Student: The binder covers a mostly β-strand surface of a MoaF-like domain-containing protein from Pseudomonadota, with nonpolar side chains among polar and charged ones.

The target is: MSTKEIFPYAGSSFVITFNPQLVIKNTYSTEGDKVTAEFMTGDMAGTIMTIPFQWESLPDDYFLIAWQEEDKSTVVHCDNFVKKTSRAFYTMMDGSFYVMKGEIC

The starting 68-residue minibinder is: NNFFSDEEWSEEELERNIEAAQNMLDSYQQARASGDDENAEQIEQMIQALQLILDYFEEALAEARAQQ

Computed backbone of the complex, before any changes:
């Protein structure tokens, strides 16, 4: 990894509200290689995972951010940390696929 | 249930997101072709997820164009 840029929001934390039952805090490591996702509400409240992630920058300050959770679900975010918008795509092992819109605090 | 059908994004923004998701998918497909056995399960699951995401972007774009 001789030329890959560090994730521009390395070291930052963001709280994303998708609905009252799904509020997530994402903290990006200072090394820019891991995300710590904390479920703040709902049945999984208090669950914390630290996971390697991949990212791609997009025009207009959007980022596509992807990781796999410990239960093997895949998570992809399209986030704009300036406009404070998030779109999350969850794909479960049984093939269930969810698209959610959220607001970043 | 289609997040992009709420029309916060333009056709141009949808097209750019399709391109970025395709780039990410291409990167995982190249990793699969290289035979990275340590991450093989993750790579397959990310490919599957990105294909579903692309399908959603394409559907949202088609809906946006149909309302023109």
């Amino acid at each position: 990894m001789s030329t890959k840029e560090i994730f521009p929001y390395a070291g930052s934390s963001f709280v994303i509200t998708f609905n009252p039952q799904l509020v997530i805090k994402n903290t990006y490591s200072t090394e820019g290689d891991k995300v710590t996702a904390e479920f703040m509400t709902g049945d999984m409240a208090g669950t914390i995972m630290t996971i390697p992630f991949q990212w791609e920058s997009l025009p207009d300050d959007y980022f596509l951010i992807a990781w796999q959770e410990e239960d093997k679900s895949t998570v992809v975010h399209c986030d704009n940390f300036v406009k404070k918008t998030s779109r999350a795509f969850y794909t479960m092992m049984d093939g269930s696929f969810y698209v959610m819109k959220g607001e970043i605090c | 249930n289609n997040f992009f059908s709420d029309e916060e994004w333009s056709e141009e923004e949808l097209e750019r997101n399709i391109e970025a998701a395709q780039n990410m998918l291409d990167s995982y497909q190249q990793a699969r072709a290289s035979g990275d056995d340590e991450n093989a399960e993750q790579i397959e699951q990310m490919i599957q997820a990105l294909q579903l995401i692309l399908d959603y972007f394409e559907e949202a774009l088609a809906e946006a164009r149909a309302q023109q």

How do they meet?

Tutor: All structures and outcomes here are computed, and none comes from an assay. The binder's first helix lies against target Leu58 and Leu64, its second against target Thr74, Val76, Phe89 and Phe97. A binder loop reaches target Arg87.

Student: Binder Gln45, in the second helix, hydrogen-bonds to target Gln68. Would Q45D be expected to raise or lower binding?

Tutor: Probably neither, so the starting design stays. Aspartate keeps that bond, which may explain the tie.

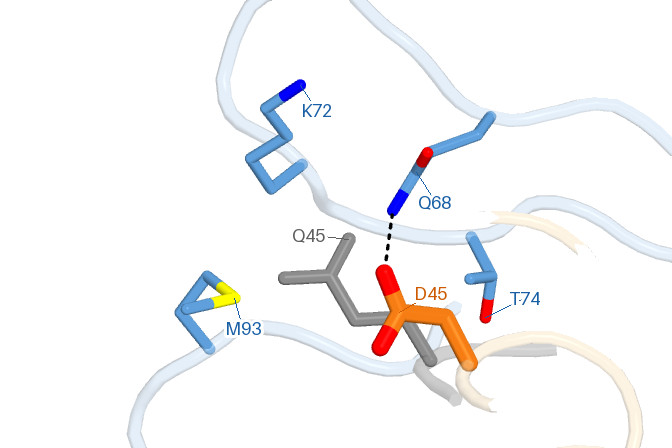
Q45D is shown with the old side chain gray, the new one orange, and target Gln68, Lys72, Thr74 and Met93 blue. These views use one predicted model apiece and draw its polar contacts as dashes; the text follows the consensus of the predictions, so the two can differ.

Student: In the binder's loop, Phe4 grazes target Arg87, and Trp9 rests against target Cys78 and Arg87. Does F4Q/W9Q/Q45T reduce affinity?

Tutor: Yes, predicted affinity falls, and the candidate has no reliable placement. Losing two aromatic rings may cost packing, but no swap is isolated.

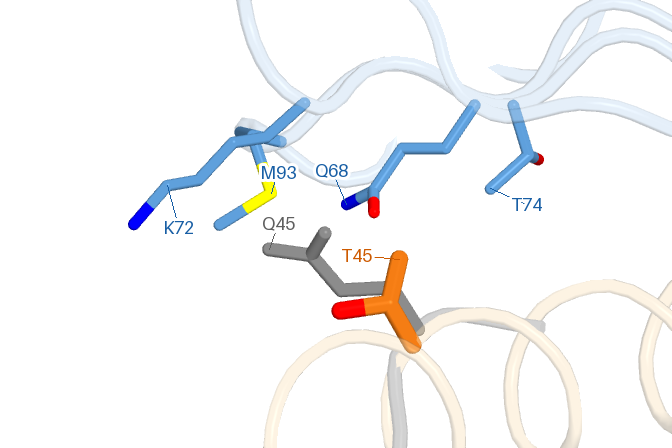
Q45T is shown with target Gln68, Lys72, Thr74 and Met93.

Student: Binder Asn23 has no steady contact, Ala49 meets target Thr74, and Leu52 brushes target Thr91 and Phe97. Does N23E/A49F/L52E bind more tightly than the start?

Tutor: No, less tightly in the prediction, with its position unresolved. Phenylalanine may crowd the second helix's contact face, and glutamate may be ill suited beside an aromatic ring.

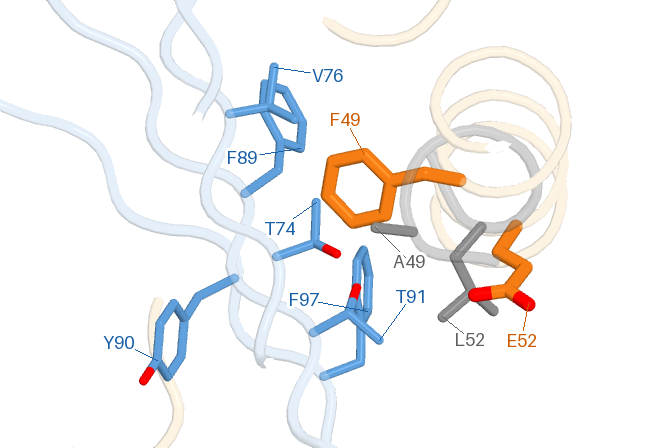
A49F/L52E is shown with target Thr74, Val76, Phe89, Thr91 and Phe97.

Student: Binder Phe3 has no steady partner, Ala20 touches target Leu58, and Tyr56 lies on target Phe97 and Val99. Does F3E/A20L/Y56V hold on more tightly?

Tutor: Seemingly not; its modelled grip loosens, and no dependable arrangement emerges. Leucine could be too bulky, or valine too short.

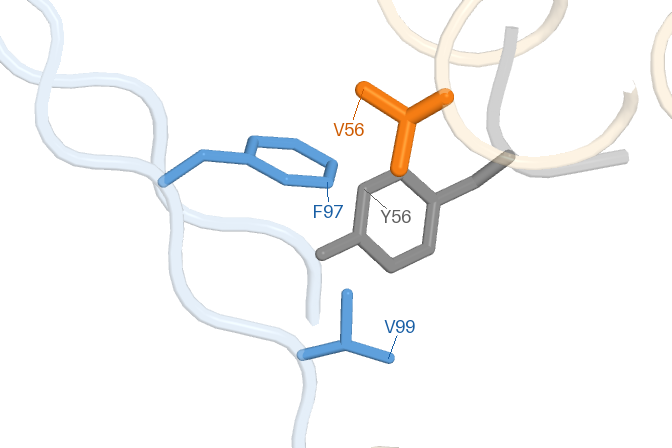
Y56V is shown with target Phe97 and Val99.

Student: Binder Glu8, in the loop, only skims target Arg87 and Lys101. How does binding shift, if at all, with E8R?

Tutor: Predicted binding hardly shifts, so the start stays. Arg8 finds no steady partner, but binder Glu7 gains a salt bridge to target Lys101, perhaps compensating.

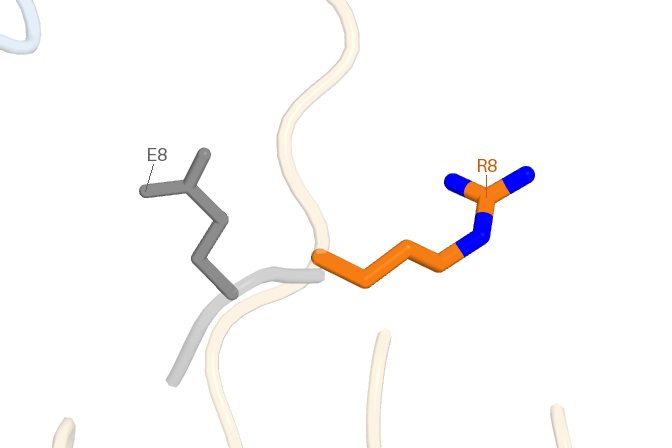
E8R is shown with the old binder laid onto the new pose and no target residue close enough to draw.

Student: Back to binder Ala49, on target Thr74, and binder Leu52, near target Thr91 and Phe97. Would A49Q/L52V raise or lower binding?

Tutor: It is expected to lower it, and the new contacts are uncertain. Glutamine may need too much room, while valine generally favors helices less than leucine.

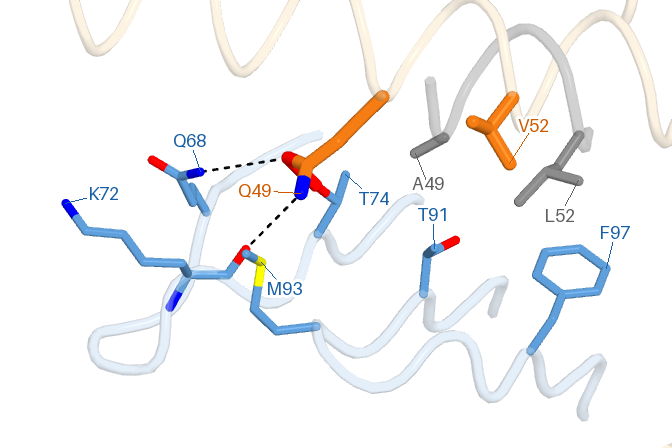
A49Q/L52V is shown with target Gln68, Thr74, Thr91 and Phe97.

Student: E8D/W9F/L52N replaces the binder's lightly touching Glu8 and Leu52, plus Trp9, which leans on target Cys78 and Arg87. Does it reduce affinity?

Tutor: No, it raises predicted affinity and becomes the best design so far. Asp8 forms salt bridges with target Arg87 and Lys101, Phe9 meets target Tyr62 and Cys78, and Asn52 hydrogen-bonds to target Thr91 while touching Phe97. Binder Asp6 and Glu13 also pair with target Arg87 and Lys83, respectively. Charge matching plausibly helps, though no single swap can claim the gain.

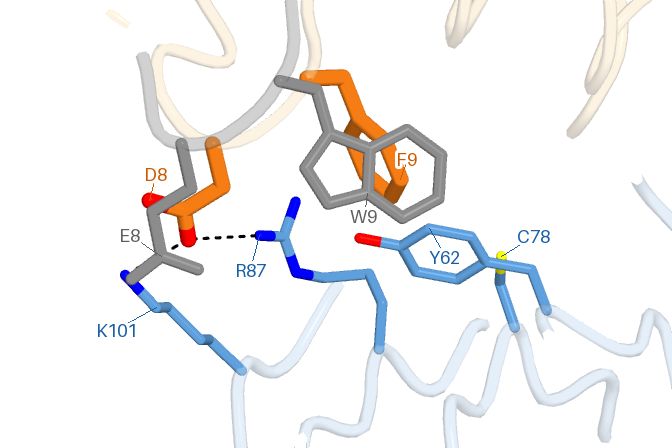
E8D/W9F is shown with target Tyr62, Cys78, Arg87 and Lys101.

Student: In that design, binder Gln42 touches target Gln68, Met46 touches target Ala66, Trp67 and Thr74, and Ala49 touches target Thr74 and Thr91. Does Q42S/M46I/A49S bind more tightly?

Tutor: No, it is predicted to bind less tightly. Ser42 and Ser49 hydrogen-bond to target Gln68 and Thr91, respectively, but Ile46 trades methionine's partners for target Gln68. That lost packing may outweigh the new bonds.

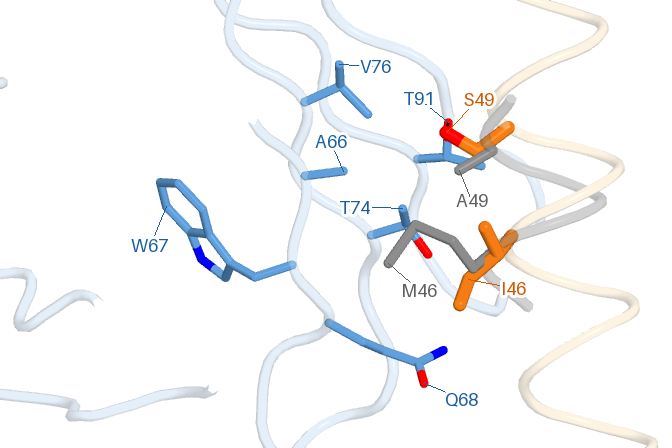
M46I/A49S is shown with target Ala66, Trp67, Gln68, Thr74 and Thr91.

Student: Binder Phe9 sits against target Tyr62 and Cys78, and Ala49 against target Thr74 and Thr91. Does F9M/A49S hold on more tightly?

Tutor: Seemingly yes, by prediction, and both swaps carry forward. Met9 keeps target Tyr62, Ser49 hydrogen-bonds to target Thr91, and binder Tyr28 gains a hydrogen bond to target Gln54. Serine may add a bond without crowding, but it also appears in the previous, weaker candidate, so its own contribution is uncertain.

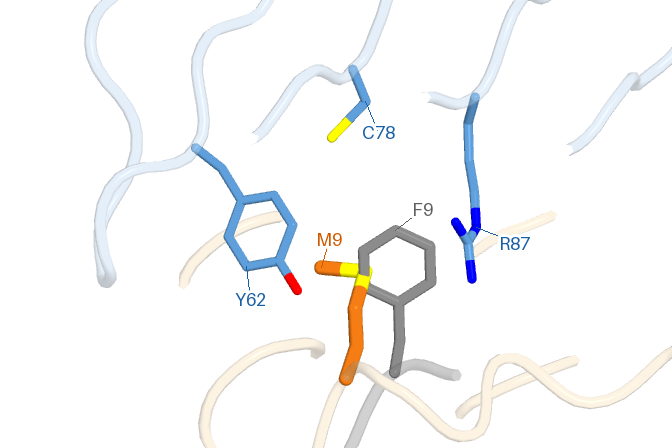
F9M is shown with target Tyr62, Cys78 and Arg87.

Student: Binder Asn52 now rests on target Phe97, and binder Phe57 on target Phe89. How does binding shift with N52E/F57Y?

Tutor: Sharply downward in the prediction, leaving no trustworthy placement. Burying a charge or a hydroxyl against those rings could be costly.

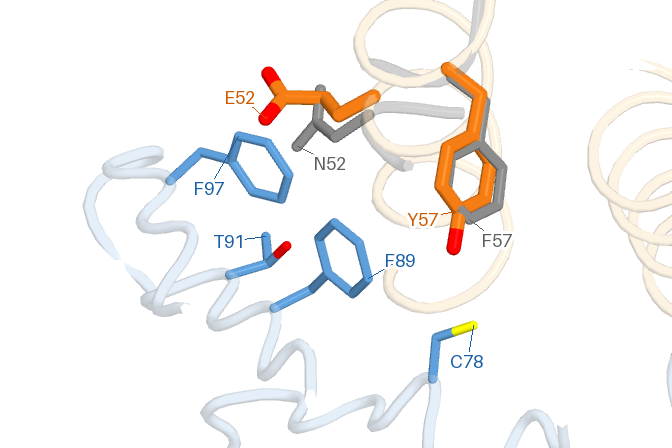
N52E/F57Y is laid onto the earlier design's pose, with target Cys78, Phe89, Thr91 and Phe97.

Student: Binder Asp6 pairs with target Arg87, Asn17 in the first helix touches target Leu58, and Gln42 has a backbone hydrogen bond with target Gln68. Would D6A/N17R/Q42E raise or lower binding?

Tutor: A large drop is expected. Glu42 gains a salt bridge to target Lys72, but Ala6 loses its partner, and Arg17 lands on target Cys78, near Arg87. Repulsion and lost salt bridges, including binder Glu13's, probably dominate.

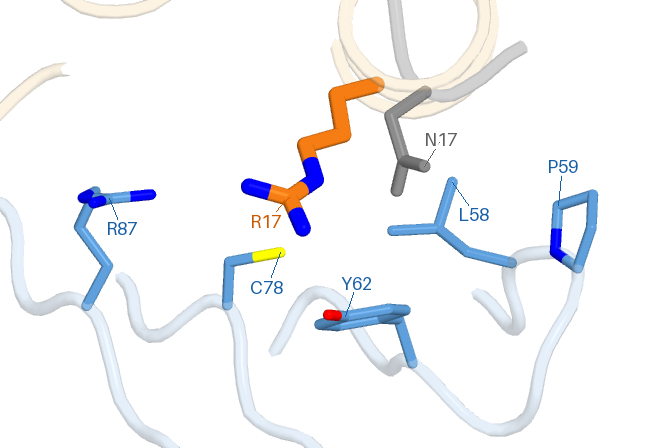
N17R is shown with target Leu58, Tyr62, Cys78 and Arg87.

Student: Binder Gln45 only brushes target Gln68, Lys72, Thr74 and Met93, while Asn17 lies on target Leu58. Does N17R/Q45R reduce affinity?

Tutor: Yes, computed affinity falls greatly. Arg45 reaches target Met93 and the backbone of Met92, but Arg17 again approaches target Arg87, strengthening the suspicion of repulsion.

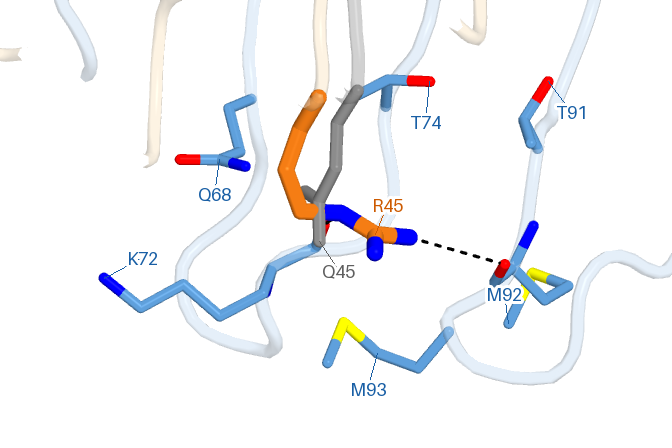
Q45R is shown with target Gln68, Thr74, Met92 and Met93.

Student: N17G/F57L changes the binder residues touching target Leu58 and Phe89. Does this candidate bind more tightly than the best design so far?

Tutor: No, far less tightly, as modelled. Gly17 scarcely reaches target Leu58, and Leu57 has no steady contact. Lost packing may be responsible, and glycine can also destabilize a helix.

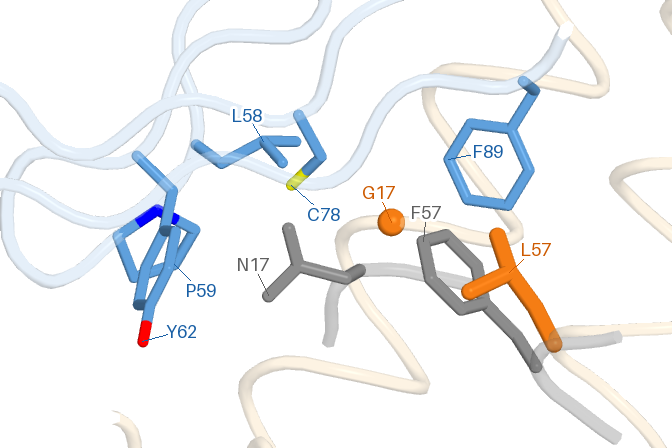
N17G/F57L is shown with target Leu58, Pro59, Cys78 and Phe89.

Student: Binder Tyr28, in the first helix, hydrogen-bonds to target Gln54. Does Y28S hold on more tightly?

Tutor: Seemingly not; its predicted grip loosens. Ser28 makes no lasting contact, probably because its hydroxyl cannot reach as far as tyrosine's.

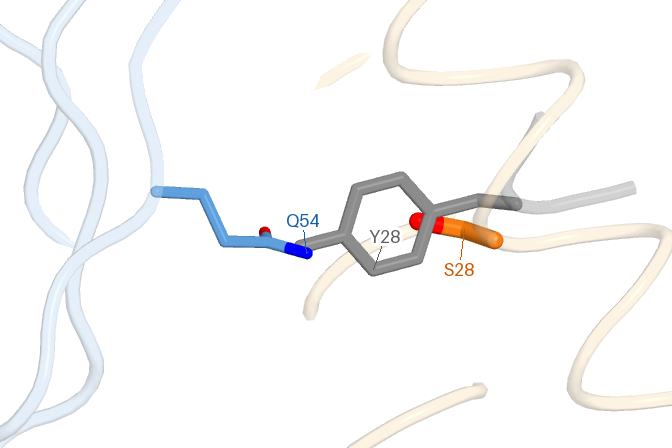
Y28S is shown with target Gln54.

Student: Binder Asp6, Asn17 and Asn52 contact target Arg87, Leu58 and Phe97, respectively. How does binding shift with D6A/N17R/N52E?

Tutor: Computed binding shifts far downward, with no reliable contacts to explain it. Each swap also appears in another much weaker candidate, but never alone.

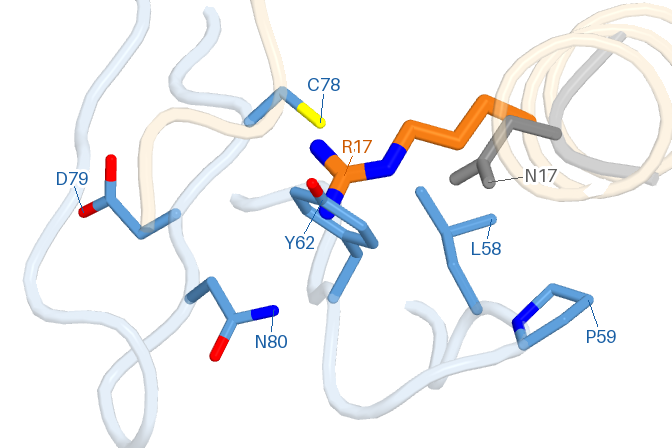
N17R is laid onto the earlier design's pose, with target Leu58, Pro59, Tyr62 and Cys78.

Student: Binder Met24, in the first helix, lies against target Leu64. Would M24V raise or lower binding?

Tutor: It is expected to raise it greatly, and the swap is kept. Val24 meets target Glu56, while binder Asn17 gains hydrogen bonds to target Asp60 and the backbone of Pro59. Some packing disappears, including binder Met46 against target Thr74. The shorter side chain may let the helix settle into a better position.

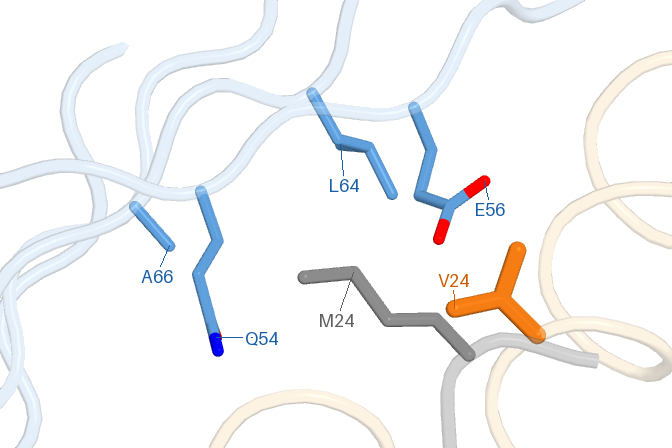
M24V is shown with target Gln54, Glu56, Leu64 and Ala66.

Student: Which design is best overall?

Tutor: That one, carrying E8D/W9M/M24V/A49S/L52N. It is predicted to bind far better than the start, with a confidently modelled interface.

Its sequence is: NNFFSDEDMSEEELERNIEAAQNVLDSYQQARASGDDENAEQIEQMIQSLQNILDYFEEALAEARAQQ

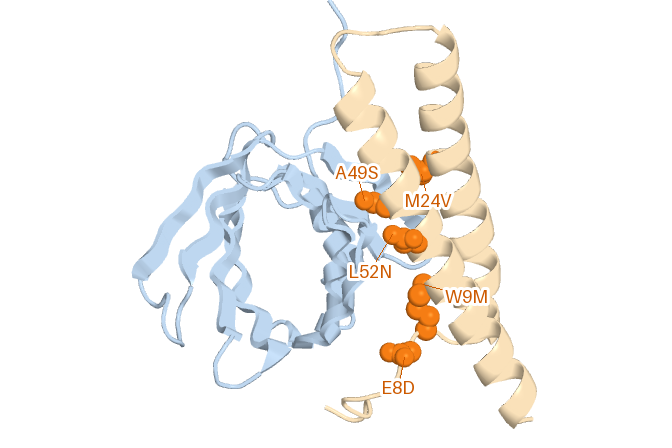
The whole final complex has the target pale blue, the binder pale orange, and side chains that differ from the start as orange spheres.

Student: What does this target want from a binder?

Tutor: The predictions favor a second helix that lays Met46, Ile53 and Tyr56 over the target's nonpolar Ala66, Val76, Phe89 and Val99, with small, neutral Ser49 and Asn52 hydrogen-bonding to target Thr91. On the first helix, they favor compact Val24 and a Tyr28 long enough to reach target Gln54, both supported by single swaps, along with Asn17 bonding to target Pro59 and Asp60. Binder Met9 covers target Tyr62, acidic Asp8 and Glu13 complement target Arg87 and Lys83, and binder Arg16 pairs with target Asp60.

They disfavor shortening binder Tyr28 to serine. Less certainly, because the swaps come in groups, they disfavor arginine or glycine at binder position 17, isoleucine at 46, bulk at 49, glutamate at 52, and replacing the aromatic Tyr56 or Phe57.